Mutating a minibinder against a colicin D immunity protein domain

The starting design is a helical minibinder of 94 residues, set against a bacterial colicin D immunity protein domain-containing protein. All structures here are computed, and every verdict on binding is a prediction drawn from a modelled interface, never a measurement.

Target sequence: MTKREQLYYLLEAFKRGEYDIPTFCEAYQDVFYPDIPYDELTHSELAVFDALGEVVARFSPHEDDFKACPGFYRTAKEIEAAIQKASSDLSKQS

Starting design: MSKLYEEFKRQFFLILKYWRKASPEEREETKDVMKIAIEMFEEIEELKEKGKLTEEKLLEVIKKYLEKDNFGEKLLKLLRKMKKEEKEKKEKKQ

Residues belong to the binder unless marked as the target's. Helix 1 lays Phe13 against target Tyr33, Glu54 and Ala57, while Lys9, Lys17 and Lys21 pair with acidic target side chains. Arg20 reaches the target loop from Phe59 to His62, and Arg27 on helix 2 forms a salt bridge with target Asp65. Phe12, Leu16, Ile38, Phe41 and Glu42 gather around target Phe72. This design is the first lead, and each mutant is made from, and compared with, the current lead.

Problem: Are Phe13→Val, Lys21→Asp and Arg27→Gln together predicted to weaken binding?

Solution: Yes, predicted binding is far weaker. On helix 1, the smaller Val13 still meets target Tyr33 and Ala57 but no longer reaches target Glu54. Asp21 gives up the salt bridge to target Glu26, and Gln27 on helix 2 loses target His62 and Asp65. Removing positive charge from an acidic interface is a plausible cause, though the three mutations cannot be separated.

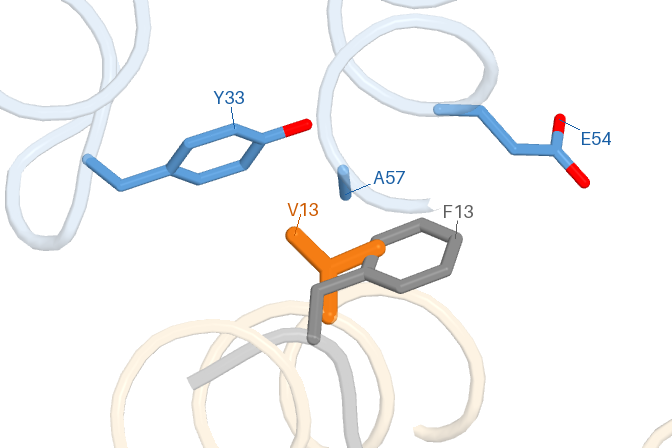
Phe13→Val beside target Tyr33, Glu54 and Ala57, with the old side chain gray, the new one orange and target residues blue. Throughout, dashed lines are the polar contacts of just the one model drawn; some don't hold up in repeat predictions, and the text doesn't count them.

Problem: Is the Glu42→Phe mutant expected to bind more strongly or more weakly than the current lead?

Solution: More weakly, in the model. This helix 2 position rests against target Phe72 with either side chain, so the added ring finds no new partner. Lys9 stops lying against target Glu54, but the contacts offer no clear explanation.

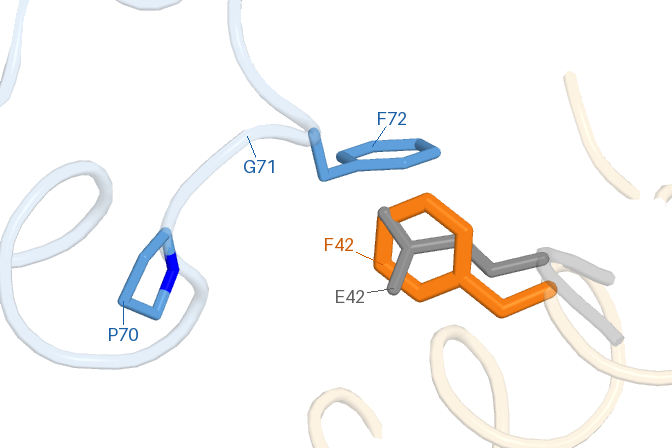
Glu42→Phe beside target Pro70, Gly71 and Phe72.

Problem: What is the predicted effect of Phe12→Arg on binding?

Solution: Unfavourable: predicted binding suffers. Position 12 on helix 1 trades ring contact with target Phe72 for a salt bridge to target Glu54, while Lys9 loses its hold on that same glutamate. The arginine may simply displace an existing charge pair, at the cost of a hydrophobic side chain.

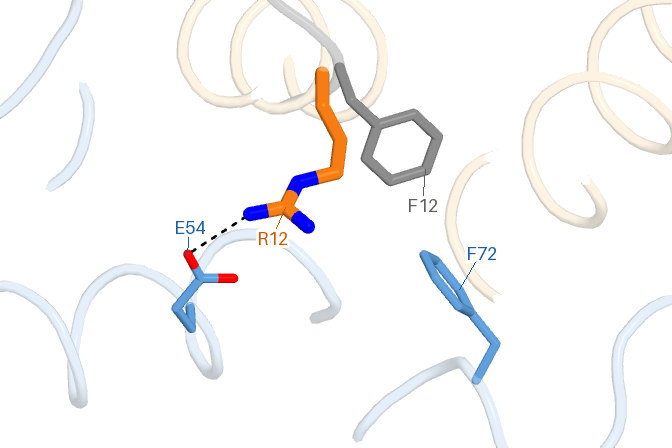
Phe12→Arg with target Glu54 and Phe72.

Problem: Are Phe12→Tyr, Arg27→Met and Phe41→Tyr tolerated without loss of predicted affinity?

Solution: No, the mutant is predicted to be far worse. It cannot be placed reliably on the target, so its contacts are unknown. The mutations add hydroxyls to both phenylalanines flanking target Phe72 and remove the charge that paired with target Asp65, but none can be blamed individually.

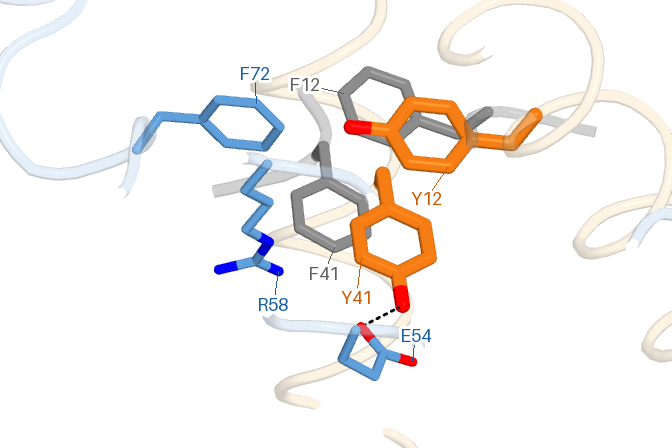
Phe41→Tyr and Phe12→Tyr with target Glu54, Arg58 and Phe72.

Problem: How would Leu16→Ile, Lys21→Arg and Glu45→Lys change modelled engagement with the target?

Solution: They weaken it greatly in the model. Ile16 keeps target Phe72, and Arg21 bridges to target Asp30 as well as Glu26. Lys45 on helix 2 turns repulsion from target Glu54 into a salt bridge, but sits near the positive target Arg58. Meanwhile Arg20 loses target Pro61 and His62, and Glu42 leaves target Phe72. Those losses may outweigh the new charge pairs.

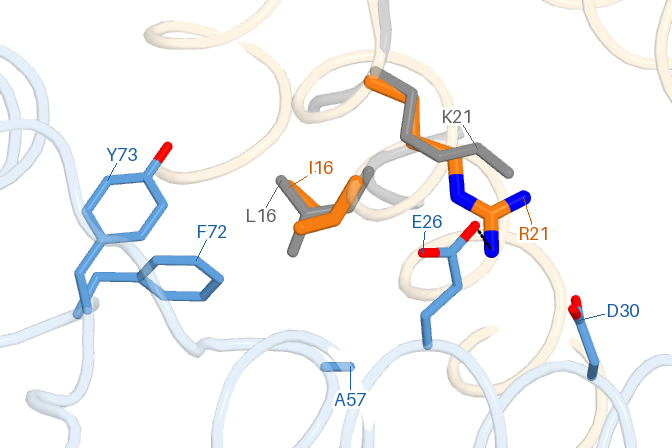
Leu16→Ile and Lys21→Arg with target Glu26, Asp30, Ala57, Phe72 and Tyr73.

Problem: Is Lys21→Asn predicted to make the design a weaker binder?

Solution: No, a stronger one is predicted, and it becomes the current lead. Asn21 replaces the salt bridge to target Glu26 with a hydrogen bond, and both Lys17 and Arg20 now pair with that glutamate. A short, neutral side chain seems to leave room for its positive neighbours on helix 1 while keeping a polar contact of its own.

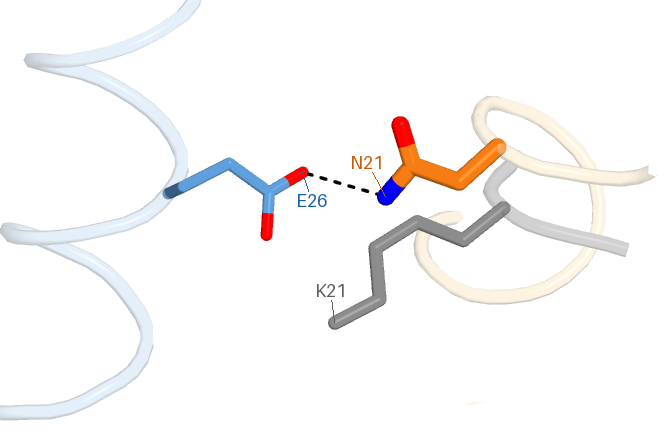
Lys21→Asn beside target Glu26.

Problem: Is the mutant with Lys9→Leu, Phe12→Ile and Lys35→Phe expected to be stronger or weaker than the current lead?

Solution: Weaker, by prediction. Leu9 cannot form the lysine's salt bridges to target Asp50 and Glu54, and Ile12 falls away from target Phe72. On helix 2, Phe35 settles against target Cys69, which the lysine only grazed. That gain apparently fails to offset the losses on helix 1.

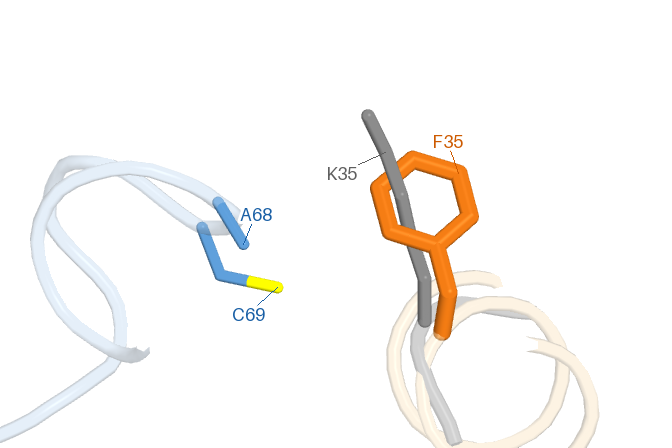
Lys35→Phe beside target Ala68 and Cys69.

Problem: What effect on binding is predicted for Lys9→Asn, Arg20→His and Ile38→Trp?

Solution: A very unfavourable one is predicted. Asn9 has only a hydrogen bond to target Glu54 in place of its salt bridges. His20 stays against the target loop and reaches target Tyr73, but loses target Glu26 and Gln29, while the bulky Trp38 adds target Ala68. Lys17 and Asn21 also lose their bonds to target Glu26, so the collapse of that polar network may contribute.

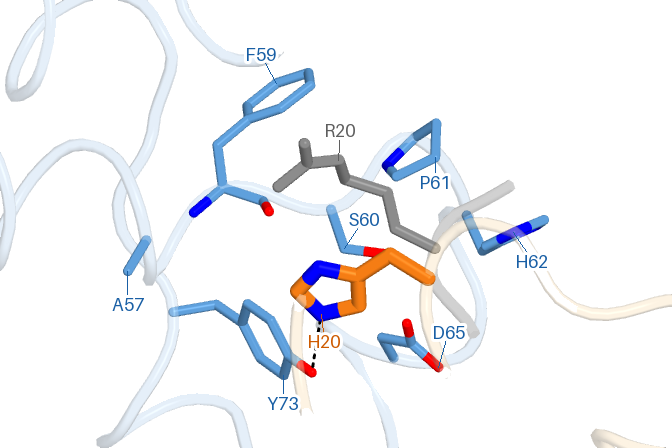
Arg20→His with target Ala57, Phe59, Ser60, Pro61, His62, Asp65 and Tyr73.

Problem: Is Phe41→Tyr alone tolerated without loss of predicted affinity?

Solution: Yes, predicted affinity is about unchanged. The ring on helix 2 still lies against target Phe72, and the hydroxyl adds no contact. This suggests that Tyr41 was not, by itself, the trouble in the earlier triple mutant. The current lead stays.

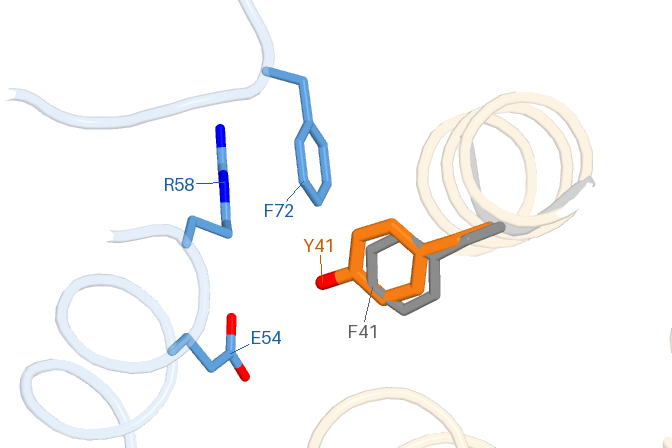
Phe41→Tyr with target Glu54, Arg58 and Phe72.

Problem: How would Arg10→Thr, Ile38→Val and Phe41→Tyr change modelled engagement?

Solution: They strengthen it in the model, and all three pass into the current lead. Thr10 on helix 1 keeps target Tyr33 and Pro34 but releases target Ile36. Val38 keeps target Cys69 and Phe72 but releases target Tyr73, and Tyr41 stays on target Phe72. Lys35 gains a hydrogen bond to the backbone of target Ala68. Since Tyr41 alone was neutral, the smaller side chains may let the helices seat better, but neither is tested alone.

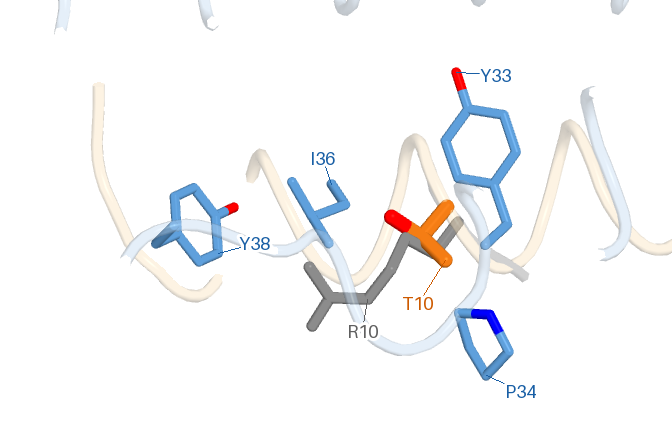
Arg10→Thr with target Tyr33, Pro34, Ile36 and Tyr38.

Problem: Is Lys35→Gln predicted to weaken binding?

Solution: No, predicted binding is about the same, and the lead keeps its lysine. Glutamine preserves the hydrogen bond to the backbone of target Ala68 and also touches target Cys69. A backbone carbonyl can accept a hydrogen bond from a neutral amide, so charge appears unnecessary here.

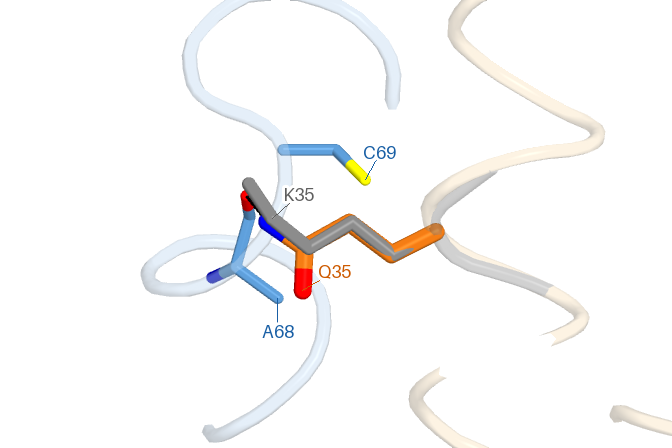
Lys35→Gln beside target Ala68 and Cys69.

Problem: Is the Lys17→Arg mutant expected to be stronger or weaker than the current lead?

Solution: Neither: it is predicted to be about on par and is not adopted. Arginine keeps the salt bridges to target Glu26 and Asp30 and the contact with target Gln29, adding a hydrogen bond to the backbone of target Glu26. Either long, positive side chain seems to serve.

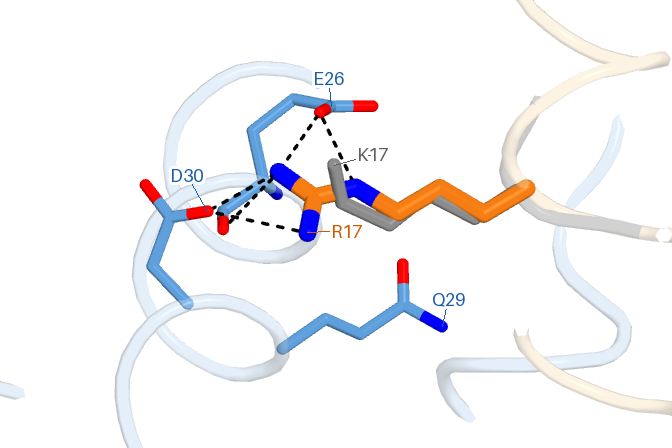
Lys17→Arg with target Glu26, Gln29 and Asp30.

Problem: What is the predicted effect of Met34→Gln?

Solution: Neutral: predicted binding hardly moves, and Met34 stays. This helix 2 methionine has no lasting target contact, whereas glutamine hydrogen bonds to target Asp65 and Tyr73. Tyr41 gains a hydrogen bond to target Glu54, but Lys9 loses its salt bridge there and Trp19 leaves target Asp65. Gains and losses may cancel.

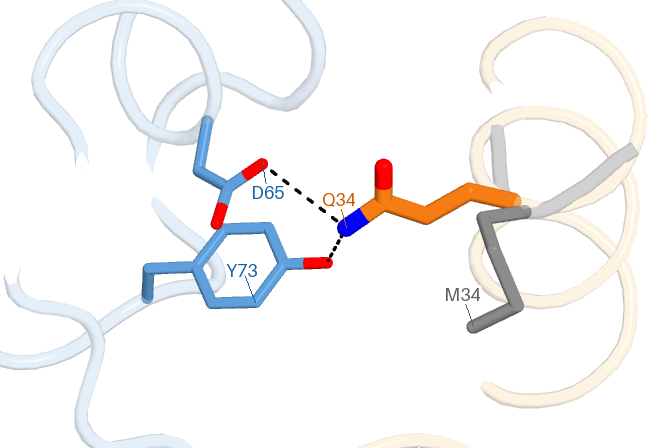
Met34→Gln with target Asp65 and Tyr73.

Problem: Are Lys17→Arg, Lys31→Arg and Lys50→Glu tolerated without loss of predicted affinity?

Solution: Yes, with predicted affinity much the same, so the lead stands. Arg17 behaves as before. On helix 2, Arg31 reaches target Asp64, which the lysine did not, while position 50 stays clear of the target with either charge. Lys35 loses its hydrogen bond, and the new salt bridge brings no net gain.

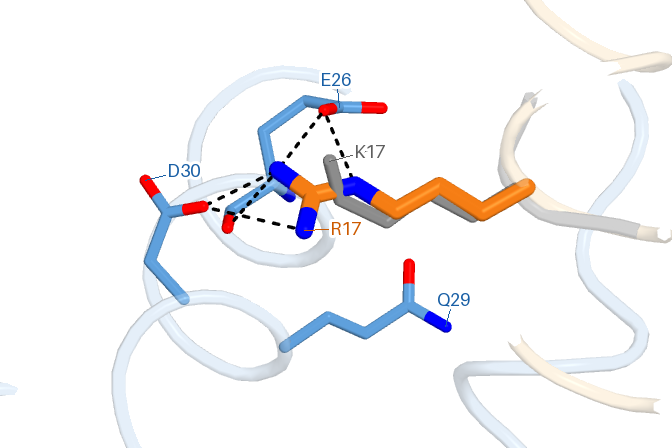
Lys17→Arg with target Glu26, Gln29 and Asp30.

Problem: How would Glu6→Gln, Phe12→Leu and Lys31→Arg change modelled engagement?

Solution: They leave it about unchanged in the model and are not kept. Gln6 on helix 1 removes a negative charge near target Asp50 and touches target Ile36, while Arg31 pairs with target Asp64 and Asp65. Leu12 loses target Phe72. That ring contact is therefore either dispensable or compensated here, and its loss need not explain the earlier setbacks at position 12.

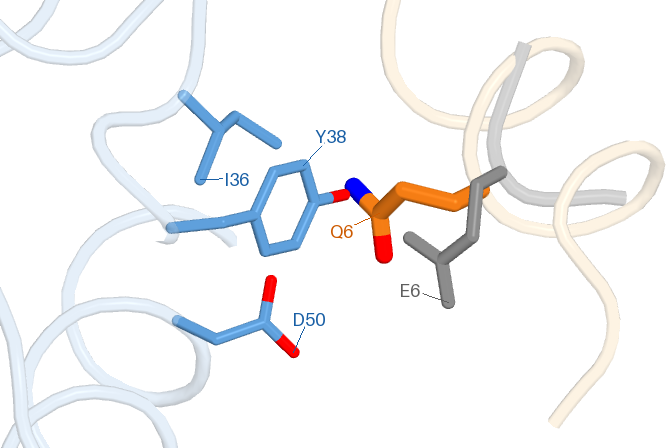
Glu6→Gln with target Ile36, Tyr38 and Asp50.

Problem: Are Glu6→Gln, Lys17→Arg and Met34→Gln together predicted to weaken binding?

Solution: No, predicted binding is level with the current lead, which stays. Gln6 meets target Ile36, Arg17 holds target Glu26 and Asp30, and Gln34 bonds to target Asp65 and Tyr73. Arg27 gains target Asp64, while Trp19 and Lys35 lose their contacts. These polar additions appear to rearrange the interface without adding up to a benefit.

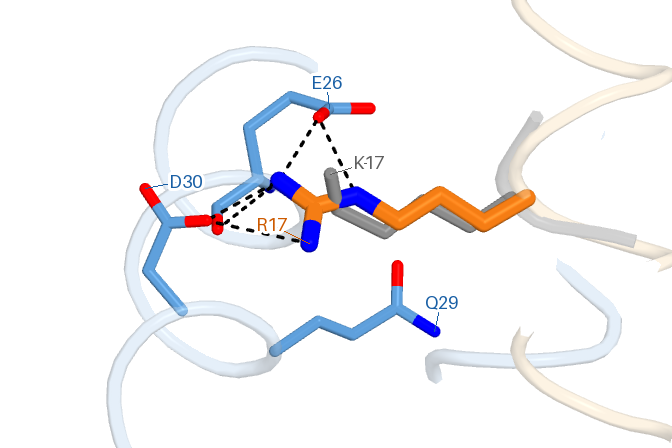
Lys17→Arg with target Glu26, Gln29 and Asp30.

Problem: Is Glu42→Phe, made in the current lead, expected to give a stronger or weaker binder?

Solution: Neither: it is predicted to be about on par, and Glu42 stays. Both side chains again meet target Phe72, while Lys35 swaps its bond to target Ala68 for contact with target Cys69. The same mutation hurt the starting design, so its effect seems to depend on the surrounding sequence.

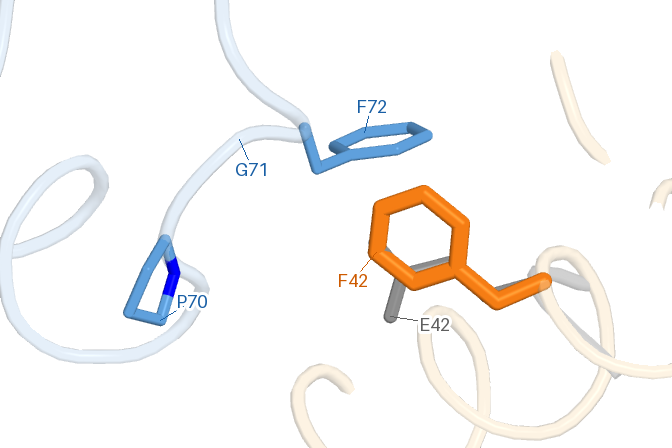
Glu42→Phe beside target Pro70, Gly71 and Phe72.

Problem: What is the predicted effect of Leu78→Asn?

Solution: Unfavourable: predicted binding drops. Position 78 lies on helix 4 and has no lasting target contact with either residue. Even so, Lys17 stops lying against target Glu26, Lys35 loses its hydrogen bond, and Trp19 shifts to hydrogen bonding with target Asp65 and Tyr73. Replacing leucine with a polar residue that suits helices poorly may unsettle the fold behind the interface.

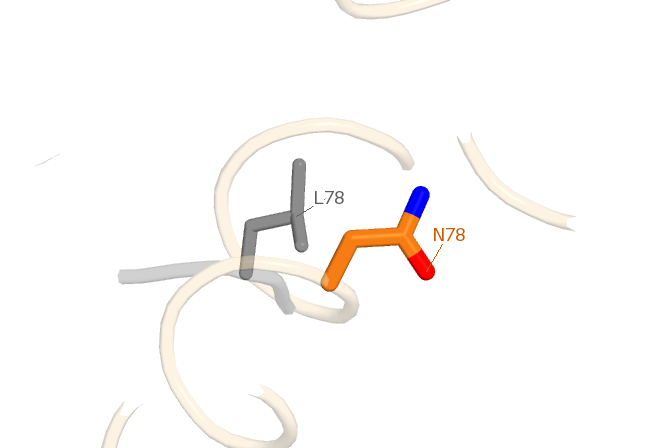
Leu78→Asn, with no target residue near enough to be drawn.

Problem: Is Glu6→Gln alone tolerated without loss of predicted affinity?

Solution: Yes, predicted affinity is about unchanged, and the lead keeps Glu6. The glutamine only brushes target Ile36, Tyr38 and Asp50. Removing the like charge near target Asp50 brings no clear gain, which suggests that the repulsion costs little.

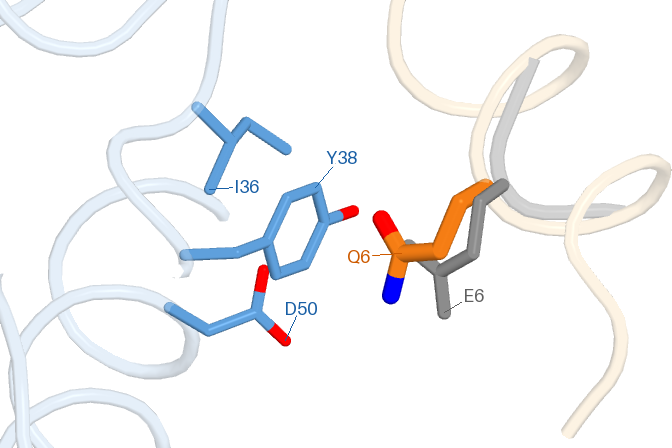
Glu6→Gln with target Ile36, Tyr38 and Asp50.

The best design overall carries Arg10→Thr, Lys21→Asn, Ile38→Val and Phe41→Tyr. It is predicted to bind better than the starting design, and its interface is modelled with confidence.

Final design: MSKLYEEFKTQFFLILKYWRNASPEEREETKDVMKIAVEMYEEIEELKEKGKLTEEKLLEVIKKYLEKDNFGEKLLKLLRKMKKEEKEKKEKKQ

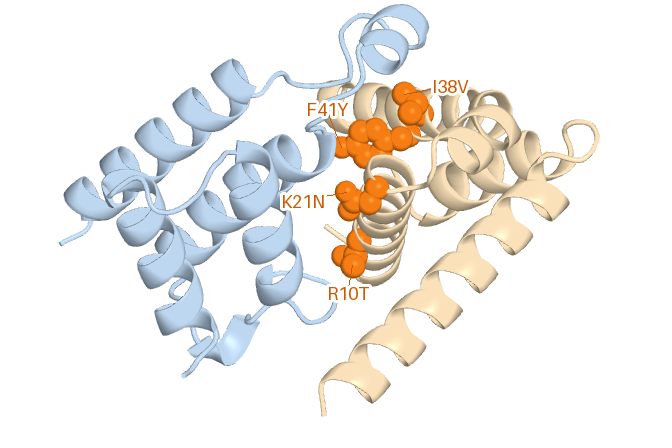
The whole final complex, with the target pale blue, the binder pale orange and the side chains that differ from the start as orange spheres.

For this target, the predictions favor positive side chains facing its acidic patches: Lys9 at target Asp50 and Glu54, lysine or arginine at 17 by target Glu26 and Asp30, Arg20 spanning target Glu26 and the loop, and Arg27 at target Asp65. Every mutant replacing Lys9, Arg20 or Arg27 fares worse, though always alongside other mutations. At 21, the short, neutral asparagine is preferred to lysine, the only gain traced to a single mutation.

The predictions also favor a hydrophobic core to the interface, with Phe13 against target Tyr33 and Ala57, and Phe12, Leu16, Val38 and either phenylalanine or tyrosine at 41 around target Phe72. Compact side chains at 10 and 38 do well together. They argue against arginine at 12, asparagine in place of Leu78, and combinations that pull Arg20 from its partners. Extra polar contacts from positions 6, 31 and 34 are tolerated but bring no predicted gain.